# Designing a nanobody against adenosylmethionine decarboxylase

A glutamate projects from a helix of bacterial adenosylmethionine decarboxylase, marking a site that continues through a short loop into a strand. The binder facing this site is a nanobody.

Target sequence: MGASIQPRTSSAPAAVKAKGFHVILDIAGVPAQVCEDDKGILDLLVRAATEAGTNVINSCRYHFGHNSPPGCTCFVMLDESHISAHSYADLGLLAIDVFTCGDTAESKADVITEIICKWLPDVDIRVSRLPRFVLPPGGA

Starting nanobody: QVQLVESGGGLVQAGGSLRLSCAASGSISDIFAMGWYRQAPGKQRELVAAIYITGSIDYADSVKGRFTLSRDNAKNTVYLQMNSLKPEDTAVYYCNVIGDRRYWGQGTQVTVSS

Backbone model:
């Protein structure tokens, strides 16, 4: 009675996956009135999220008072993640981060970023694109 | 360090055509967007056309149907075919690339005579 030896099956490596995708925008040369327009910034972010096919759960905005550096902060809560913005009106700076998740995370973040870039066509923009929680290929 | 090389501007009669090109070279890991802006004397710089990493192409309303943007991915080059040119298209045309940051070309003059 001999032992039965089965050949090991091989499988192709699965594609590298990430759990989410982050785009960080450092924007400079922004007019002060744009930096202070918390409603305008929030409306842009909500529209960008909607056009990218993300689902907006909630949003909020806050315009800083006289006892704070001038500017605003905005948040958009998505069922997959979030978008945030923070401005420094005295410096003409606007920081935006876009975090998306799921199988289409990168494409959604890129659409949101495209809309932001169209909104401010004549400013300095630095773009950092970061895959989040990159997992090794499954089932090697 | 990104370098932009623009070509193709000049003088043309109304109704004529020009083709602009812009090649991006240097240390860019990803090119998020490539396109063209223009600035007429006394006016603010405005978007003409841009192609994004998404594959989306955006045109200014004033040029839709007359201008066509295309990209050669292998050469990191964008082309602007400008047909049915009008005197109001007269401007300096600037190549614009967004990679890790926004980069501008030196500009090329387009003059459309009536």
């Amino acid at each position: 009675m001999g032992a039965s030896i089965q050949p090991r099956t091989s499988s192709a490596p699965a594609a590298v996956k990430a759990k989410g995708f982050h785009v960080i925008l450092d924007i400079a040369g922004v007019p002060a009135q744009v930096c202070e327009d918390d409603k305008g910034i929030l409306d842009l972010l909500v529209r960008a999220a909607t056009e990218a096919g993300t689902n907006v759960i909630n949003s909020c905005r806050y315009h800083f008072g006289h006892n704070s550096p001038p500017g605003c902060t905005c948040f958009v809560m998505l069922d997959e993640s979030h978008i945030s913005a923070h401005s420094y009106a005295d410096l003409g700076l606007l920081a935006i981060d876009v975090f998306t998740c799921g199988d289409t995370a990168e494409s959604k973040a890129d659409v949101i970023t495209e809309i932001i870039c169209k909104w401010l066509p004549d400013v300095d923009i630095r773009v950092s694109r970061l895959p989040r929680f990159v997992l090794p290929p499954g089932g090697a | 360090q990104v370098q932009l090389v623009e070509s193709g501007g000049g003088l043309v009669q109304a109704g004529g055509s020009l083709r602009l090109s812009c090649a991006a070279s240097g240390s860019i890991s990803d090119i998020f967007a490539m396109g063209w802006y223009r600035q007429a004397p006394g006016k603010q710089r405005e978007l003409v056309a841009a192609i994004y990493i998404t594959g989306s192409i955006d045109y200014a309303d004033s040029v839709k149907g007359r201008f066509t943007l295309s990209r050669d991915n292998a050469k990191n080059t964008v082309y602007l075919q400008m047909n049915s040119l009008k005197p109001e298209d007269t401007a300096v045309y600037y190549c614009n690339v967004i990679g890790d940051r926004r980069y501008w070309g030196q500009g090329t003059q387009v003059t459309v005579s009536s």

That glutamate is the target's Glu114. Numbering runs sequentially along each chain, without an antibody numbering scheme. All structures and outcomes here come from computer prediction, with nothing measured at the bench. Each candidate changes the working design, meaning the best nanobody so far, and replaces it only if predicted to be better.

## 1. Position 56

The binder's Ser56, in CDR2, hydrogen-bonds to target Glu114. What follows from changing serine 56 to leucine?

The change is predicted to be severely damaging, and the nanobody can no longer be placed reliably. Leucine has no hydroxyl to offer the carboxylate, which may explain the loss.

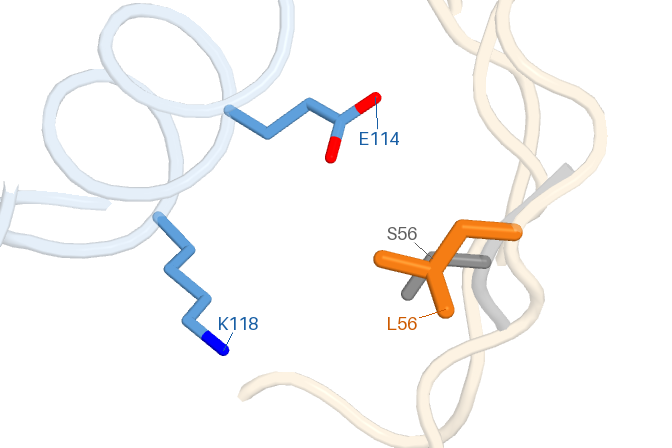
Serine 56 to leucine near target Glu114 and Lys118, with the old side chain gray, the new one orange and target residues blue. Here and below, any dashes link polar atoms that lie close in one sampled model; the description keeps to bonds found in a majority of the models.

## 2. Positions 30, 53 and 99

Binder Asp30 forms a salt bridge with target Arg129, Ile53 rests against target Asp110, and Gly99 grazes target Val127. How does changing aspartate 30 to tyrosine, isoleucine 53 to lysine and glycine 99 to tyrosine turn out?

The combination is predicted to be advantageous and becomes the working design. Tyr30 lies against Arg129, while Tyr99 only brushes Val127. Lys53 forms salt bridges with target Glu106 and Asp110, but also presses against the similarly charged Arg129. This candidate alone cannot show which change helps.

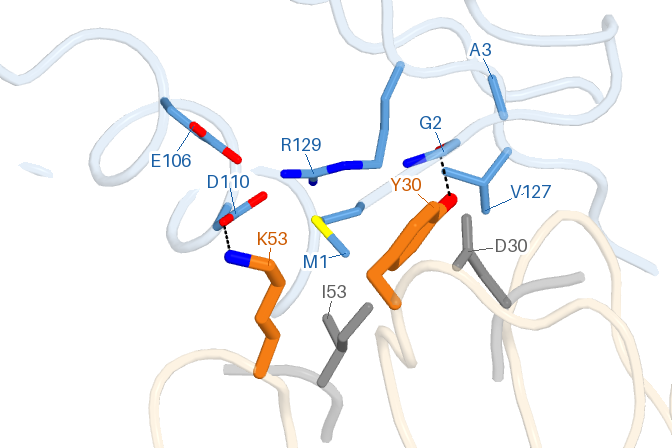
Isoleucine 53 to lysine and aspartate 30 to tyrosine, with target Glu106, Asp110 and Arg129.

## 3. Positions 29, 32 and 58

Binder Ser29 has no lasting contact, Phe32 covers Thr113, Glu114 and Cys117 of the target helix, and Asp58 touches target Lys118. What comes of changing serine 29 to phenylalanine, phenylalanine 32 to lysine and aspartate 58 to tyrosine?

Together they are predicted to be highly damaging, leaving no dependable model of the complex. Putting a charge where a ring covers the helix is a plausible cause, though the other changes may contribute.

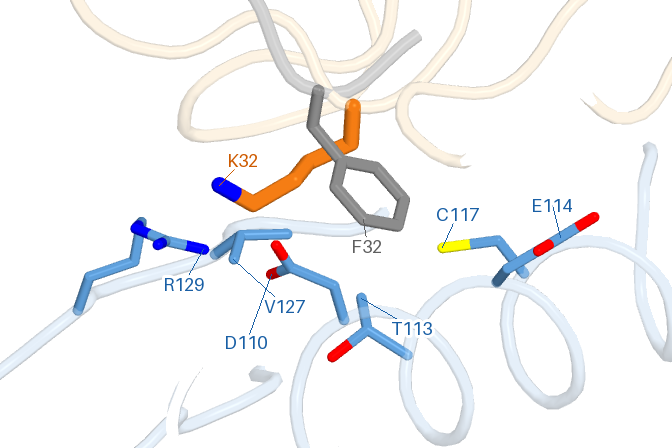
Phenylalanine 32 to lysine, with target Thr113, Glu114 and Cys117.

## 4. Position 98

In CDR3, the binder's Ile98 sits against target Ile125. What is the effect of changing isoleucine 98 to tyrosine?

It is predicted to be severely damaging. Tyr98 still touches Ile125 and hydrogen-bonds to its backbone, but binder Tyr37 loses its hold on target Pro121, and binder Lys53 loses its salt bridge to Glu106. The larger ring probably wedges the surfaces apart, so a local gain costs contacts elsewhere.

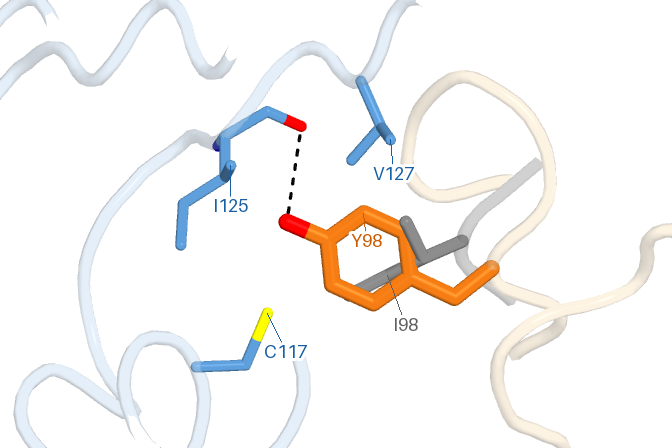
Isoleucine 98 to tyrosine, with target Cys117, Ile125 and Val127.

## 5. Positions 30 and 102

Binder Tyr30 leans on target Arg129. Binder Arg102 hydrogen-bonds to the target backbone at Pro121 and Val123, and pairs its own backbone with that of Ile125. What happens on changing tyrosine 30 to aspartate and arginine 102 to aspartate?

This pair is predicted to be very damaging. The nanobody shifts, with Asp102 forming a salt bridge to target Arg126 and a backbone bond to Val127. Binder Tyr37 leaves Pro121, and Asp30 ends up near the negative target Glu106. Arg102 may normally keep the chains aligned, although its role is not isolated here.

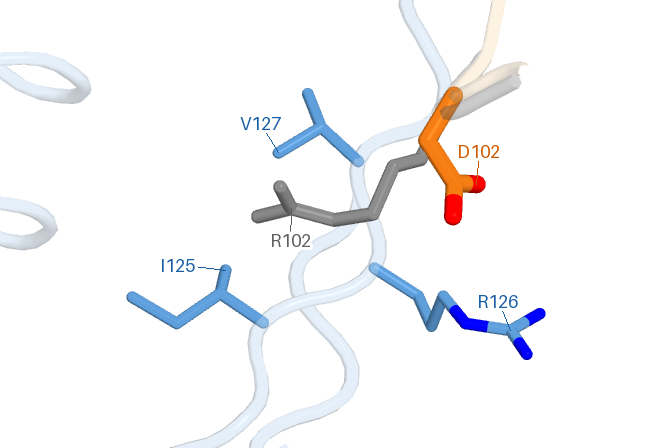
Arginine 102 to aspartate, with the old binder laid onto the new pose beside target Ile125, Arg126 and Val127.

## 6. Position 53

Binder Lys53 forms salt bridges with target Glu106 and Asp110 while touching Arg129. How does changing lysine 53 to isoleucine fare?

The reversal is predicted to be advantageous and is carried forward. Ile53 simply rests against Asp110. Exposed salt bridges may be worth too little to offset repulsion from Arg129. The gain in candidate 2 therefore appears to come from Tyr30, Tyr99 or both.

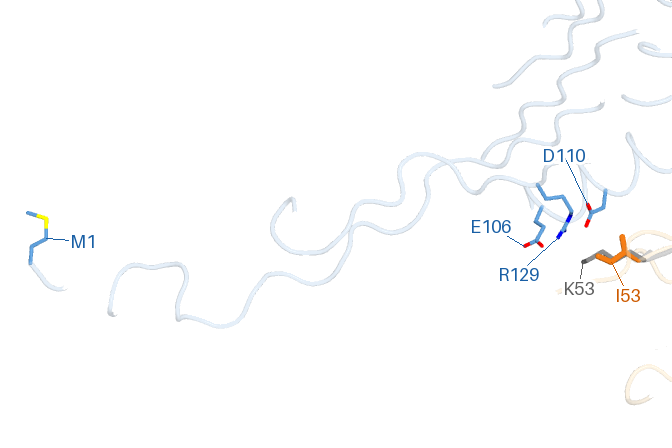
Lysine 53 to isoleucine, with target Glu106, Asp110 and Arg129.

## 7. Positions 30, 98 and 101

Binder Tyr30, Ile98 and Arg101 touch target Arg129, Ile125 and Arg126, respectively. What results from changing tyrosine 30 to phenylalanine, isoleucine 98 to tyrosine and arginine 101 to lysine?

The set is predicted to be severely damaging. Phe30 and Lys101 keep their predecessors' contacts, while Tyr98 bonds to the Ile125 backbone and binder Tyr37 again parts from Pro121. The resemblance to candidate 4 makes Tyr98 the likeliest cause.

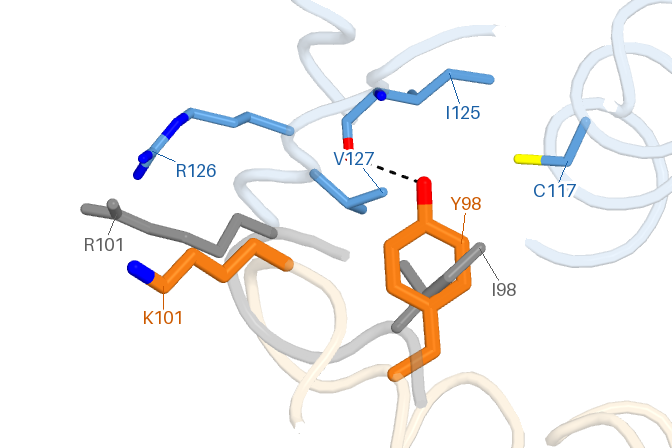
Arginine 101 to lysine and isoleucine 98 to tyrosine, with target Ile125 and Arg126.

## 8. Position 101

Binder Arg101 lies against target Arg126, bringing positive charges together. What does changing arginine 101 to tryptophan do?

Tryptophan is predicted to be highly damaging. It spreads over target Asp124, Ile125 and Arg126, but neighbouring binder Arg102 loses its hydrogen bond to Pro121. The bulky ring may disturb CDR3 enough to outweigh any relief from repulsion.

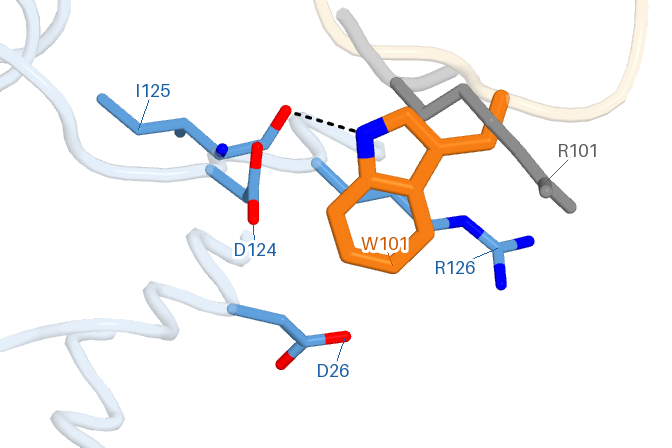
Arginine 101 to tryptophan, with target Asp124, Ile125 and Arg126.

## 9. Positions 58 and 101

Binder Asp58 touches target Lys118, and Arg101 adjoins target Arg126. Where does changing aspartate 58 to glutamate and arginine 101 to glutamine lead?

The changes are predicted to be tolerated, with essentially no difference, so the working design stays as it is. Glu58 still touches Lys118, and Gln101 hydrogen-bonds to Arg126. Position 101 seems able to take a flexible polar side chain without a charge, at least in this pairing.

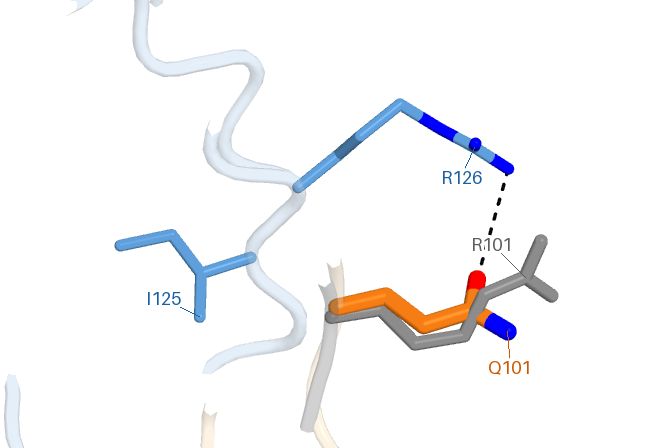
Arginine 101 to glutamine, with target Ile125 and Arg126.

## 10. Position 100

The backbone of binder Asp100 hydrogen-bonds to that of target Val127. What is the outcome of changing aspartate 100 to glycine?

This candidate is predicted to be damaging. The backbone bond survives and binder Ile98 gains contact with Val127, so the contacts do not explain the decline. Glycine's flexibility might make the loop harder to hold in shape.

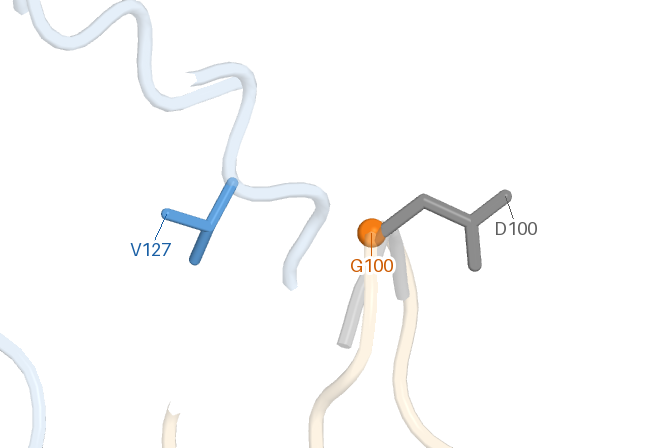
Aspartate 100 to glycine, with target Val127.

## 11. Positions 30 and 32

Binder Tyr30 meets target Arg129, while Phe32 spans target Asp110, Thr113, Glu114 and Cys117. How does the design respond to changing tyrosine 30 to arginine and phenylalanine 32 to lysine?

The effect is predicted to be severely damaging. Arg30 gains salt bridges to target Glu106 and Asp110, but both new side chains sit near the positive Arg129, and Lys32 does not take over the ring's helix contacts. Repulsion and lost packing may both contribute.

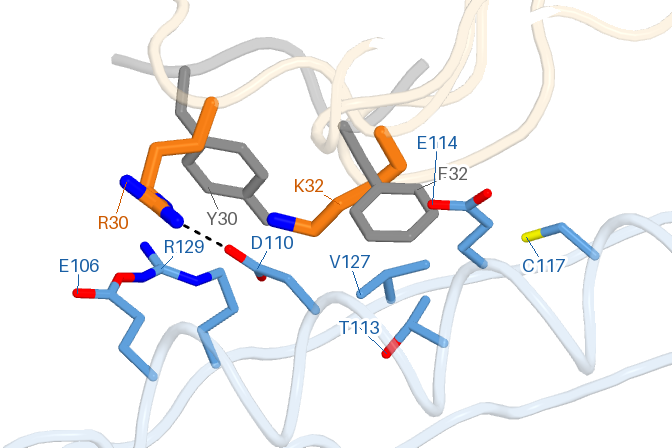
Phenylalanine 32 to lysine and tyrosine 30 to arginine, with target Glu106, Asp110 and Arg129.

## 12. Position 52

Binder Tyr52 lies across target Glu114 and Lys118. What follows from changing tyrosine 52 to lysine?

Lysine here is predicted to be very damaging. It touches Glu114 without forming a salt bridge and loses Lys118, which pairs with binder Asp58. Binder Phe32 slips toward the target strand, and Tyr37 loses its hydrogen bond to Pro121. A broad ring probably seats the helix in a way that a thin, charged chain cannot.

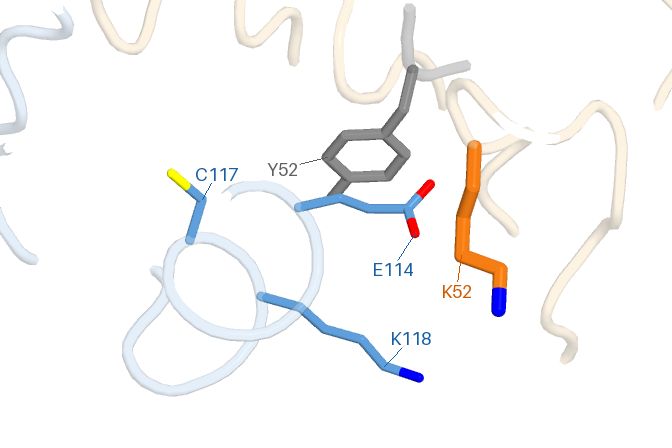
Tyrosine 52 to lysine, with target Glu114, Cys117 and Lys118.

## 13. Positions 54 and 56

Binder Thr54 and Ser56 hydrogen-bond to target Glu114, and Thr54 also touches Asp110 and Val111. What comes of changing threonine 54 to arginine and serine 56 to alanine?

The pair is predicted to be highly damaging. Arg54 lies against target Ser107, and Ala56 scarcely reaches Glu114. As in candidate 1, the likely lesson is that this glutamate favors small hydroxyl partners, though the two changes cannot be separated.

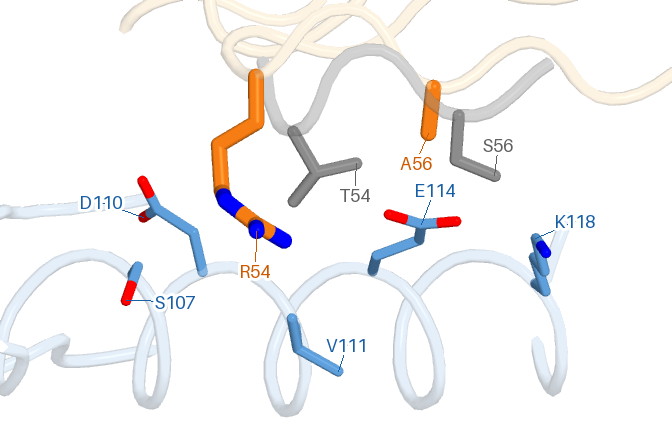
Threonine 54 to arginine and serine 56 to alanine, with target Ser107 and Glu114.

## 14. Positions 32 and 58

Binder Phe32 covers target Asp110, Thr113, Glu114 and Cys117, and Asp58 touches target Lys118. What happens on changing phenylalanine 32 to leucine and aspartate 58 to asparagine?

The combination is predicted to be advantageous, and both changes enter the working design. Leu32 nestles against target Thr113 and Val127, while Asn58 has no stable contact. Binder Thr54 gives up Asp110 and Val111 for packing and a backbone hydrogen bond with Glu114, and Ser56 gains a bond to Lys118. Either change, or both, may let CDR2 settle more snugly on the helix.

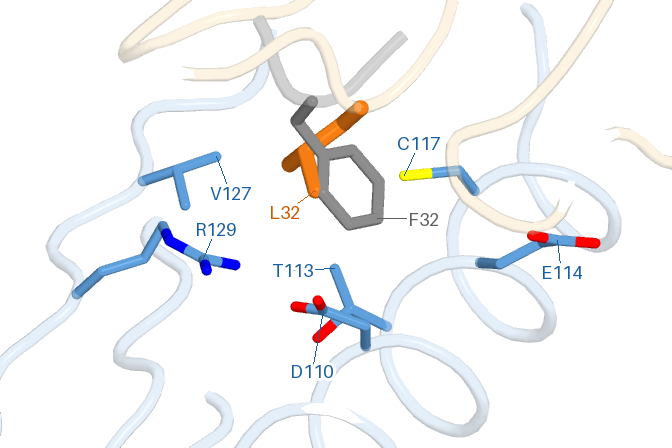
Phenylalanine 32 to leucine, with target Thr113, Glu114 and Val127.

## 15. Positions 52 and 53

Binder Tyr52 rests on target Glu114 and Lys118, and Ile53 on target Asp110. How does changing tyrosine 52 to aspartate and isoleucine 53 to lysine turn out?

These changes are predicted to be severely damaging, and no trustworthy arrangement of the complex emerges. Asp52 removes the ring and could repel Glu114, while Lys53 already compares poorly with isoleucine in candidate 6. Both may play a part.

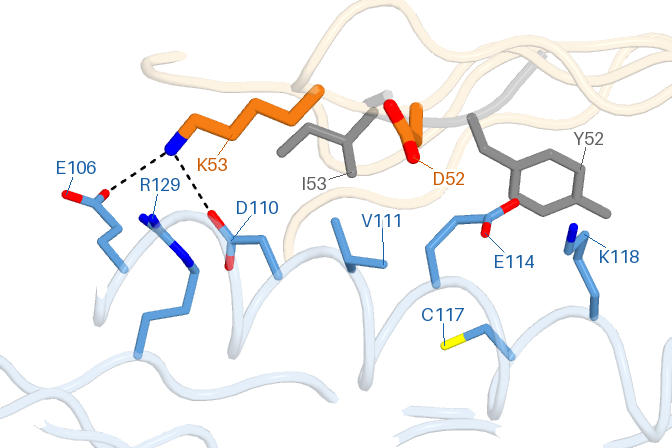
Isoleucine 53 to lysine and tyrosine 52 to aspartate, with target Asp110, Glu114 and Lys118.

## 16. Positions 52 and 98

Binder Tyr52 contacts target Glu114 and Lys118, and Ile98 contacts target Ile125. What results from changing tyrosine 52 to phenylalanine and isoleucine 98 to leucine?

The result is predicted to be damaging. Phe52 keeps the ring's contacts and adds target Cys117, but Leu98 only skims Cys117, Ile125 and Val127. Although binder Leu47 gains contact with Pro121, Leu32 leaves Val127, Thr54 loses its backbone bond to Glu114, and Arg102 loses its bond to Pro121. Exact shape seems to matter, with either change possibly loosening the fit.

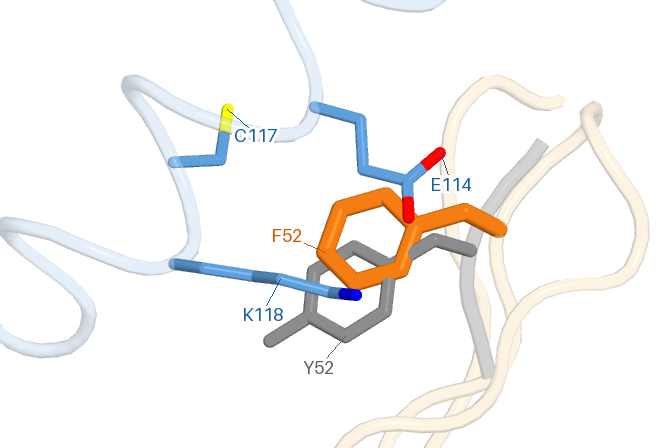
Tyrosine 52 to phenylalanine, with target Glu114, Cys117 and Lys118.

## 17. Positions 30, 101 and 102

Binder Tyr30 touches target Arg129, Arg101 adjoins target Arg126, and Arg102 bonds to the target backbone at Pro121, Val123 and Ile125. What is the effect of changing tyrosine 30 to glutamate, arginine 101 to serine and arginine 102 to glutamate?

The trio is predicted to be very damaging, leaving the nanobody's position uncertain. As in candidate 5, acids replace both Tyr30 and Arg102, so lost ring packing and lost bonds to the target loop are both plausible causes.

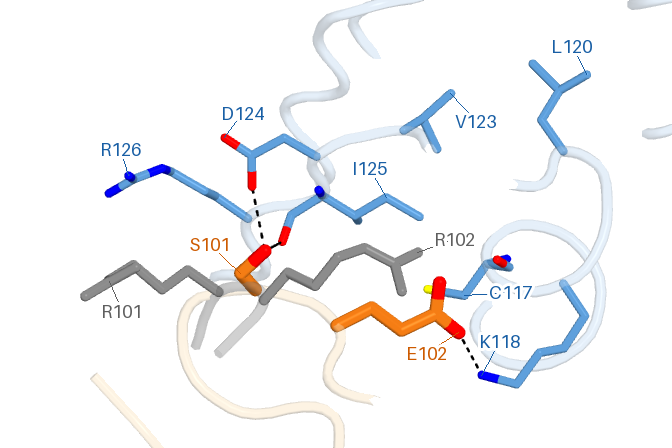
Arginine 102 to glutamate and arginine 101 to serine, with target Val123, Ile125 and Arg126.

## The resulting design

Candidate 14 is the best overall. It is predicted to be far better than the start, and its interface is modelled with confidence. It carries aspartate 30 to tyrosine, phenylalanine 32 to leucine, aspartate 58 to asparagine and glycine 99 to tyrosine.

Final nanobody: QVQLVESGGGLVQAGGSLRLSCAASGSISYILAMGWYRQAPGKQRELVAAIYITGSINYADSVKGRFTLSRDNAKNTVYLQMNSLKPEDTAVYYCNVIYDRRYWGQGTQVTVSS

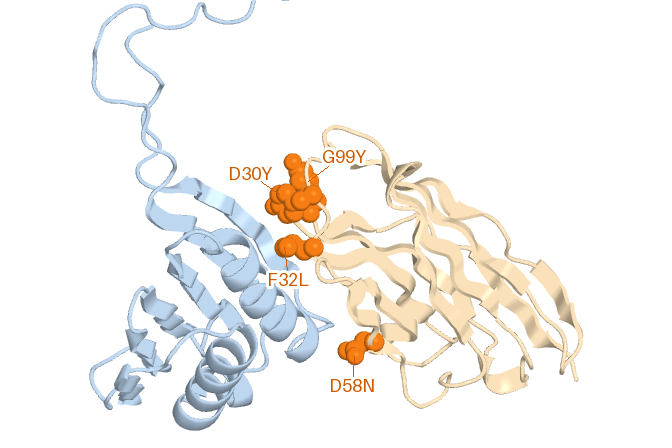
The whole final complex, with the target pale blue, the binder pale orange and side chains that differ from the start as orange spheres.

## What this target wants from a binder

Along the target helix, the predictions favor small hydroxyl side chains at binder positions 54 and 56 for Glu114, with tyrosine at 52 lying across Glu114 and Lys118. Near target Asp110, Thr113 and Arg129, they favor uncharged packing: an aromatic ring at 30, a hydrophobic residue such as leucine at 32, and isoleucine at 53. The evidence for positions 30, 32 and 54 comes only from combined changes.

Along the target loop and strand, the favored binders keep Tyr37 on Pro121, Ile98 on Ile125, Asp100 paired with the Val127 backbone, and Arg102 bonded to the loop backbone. Positions 58 and 101 appear to allow some choice among polar residues.

The predictions argue against large rings at 98 or 101, glycine at 100, charges at 52 and lysine at 53, and less directly against lysine at 32 and acids at 30 or 102. They generally favor preserving the fit across the whole site over adding a salt bridge or hydrogen bond that disturbs it.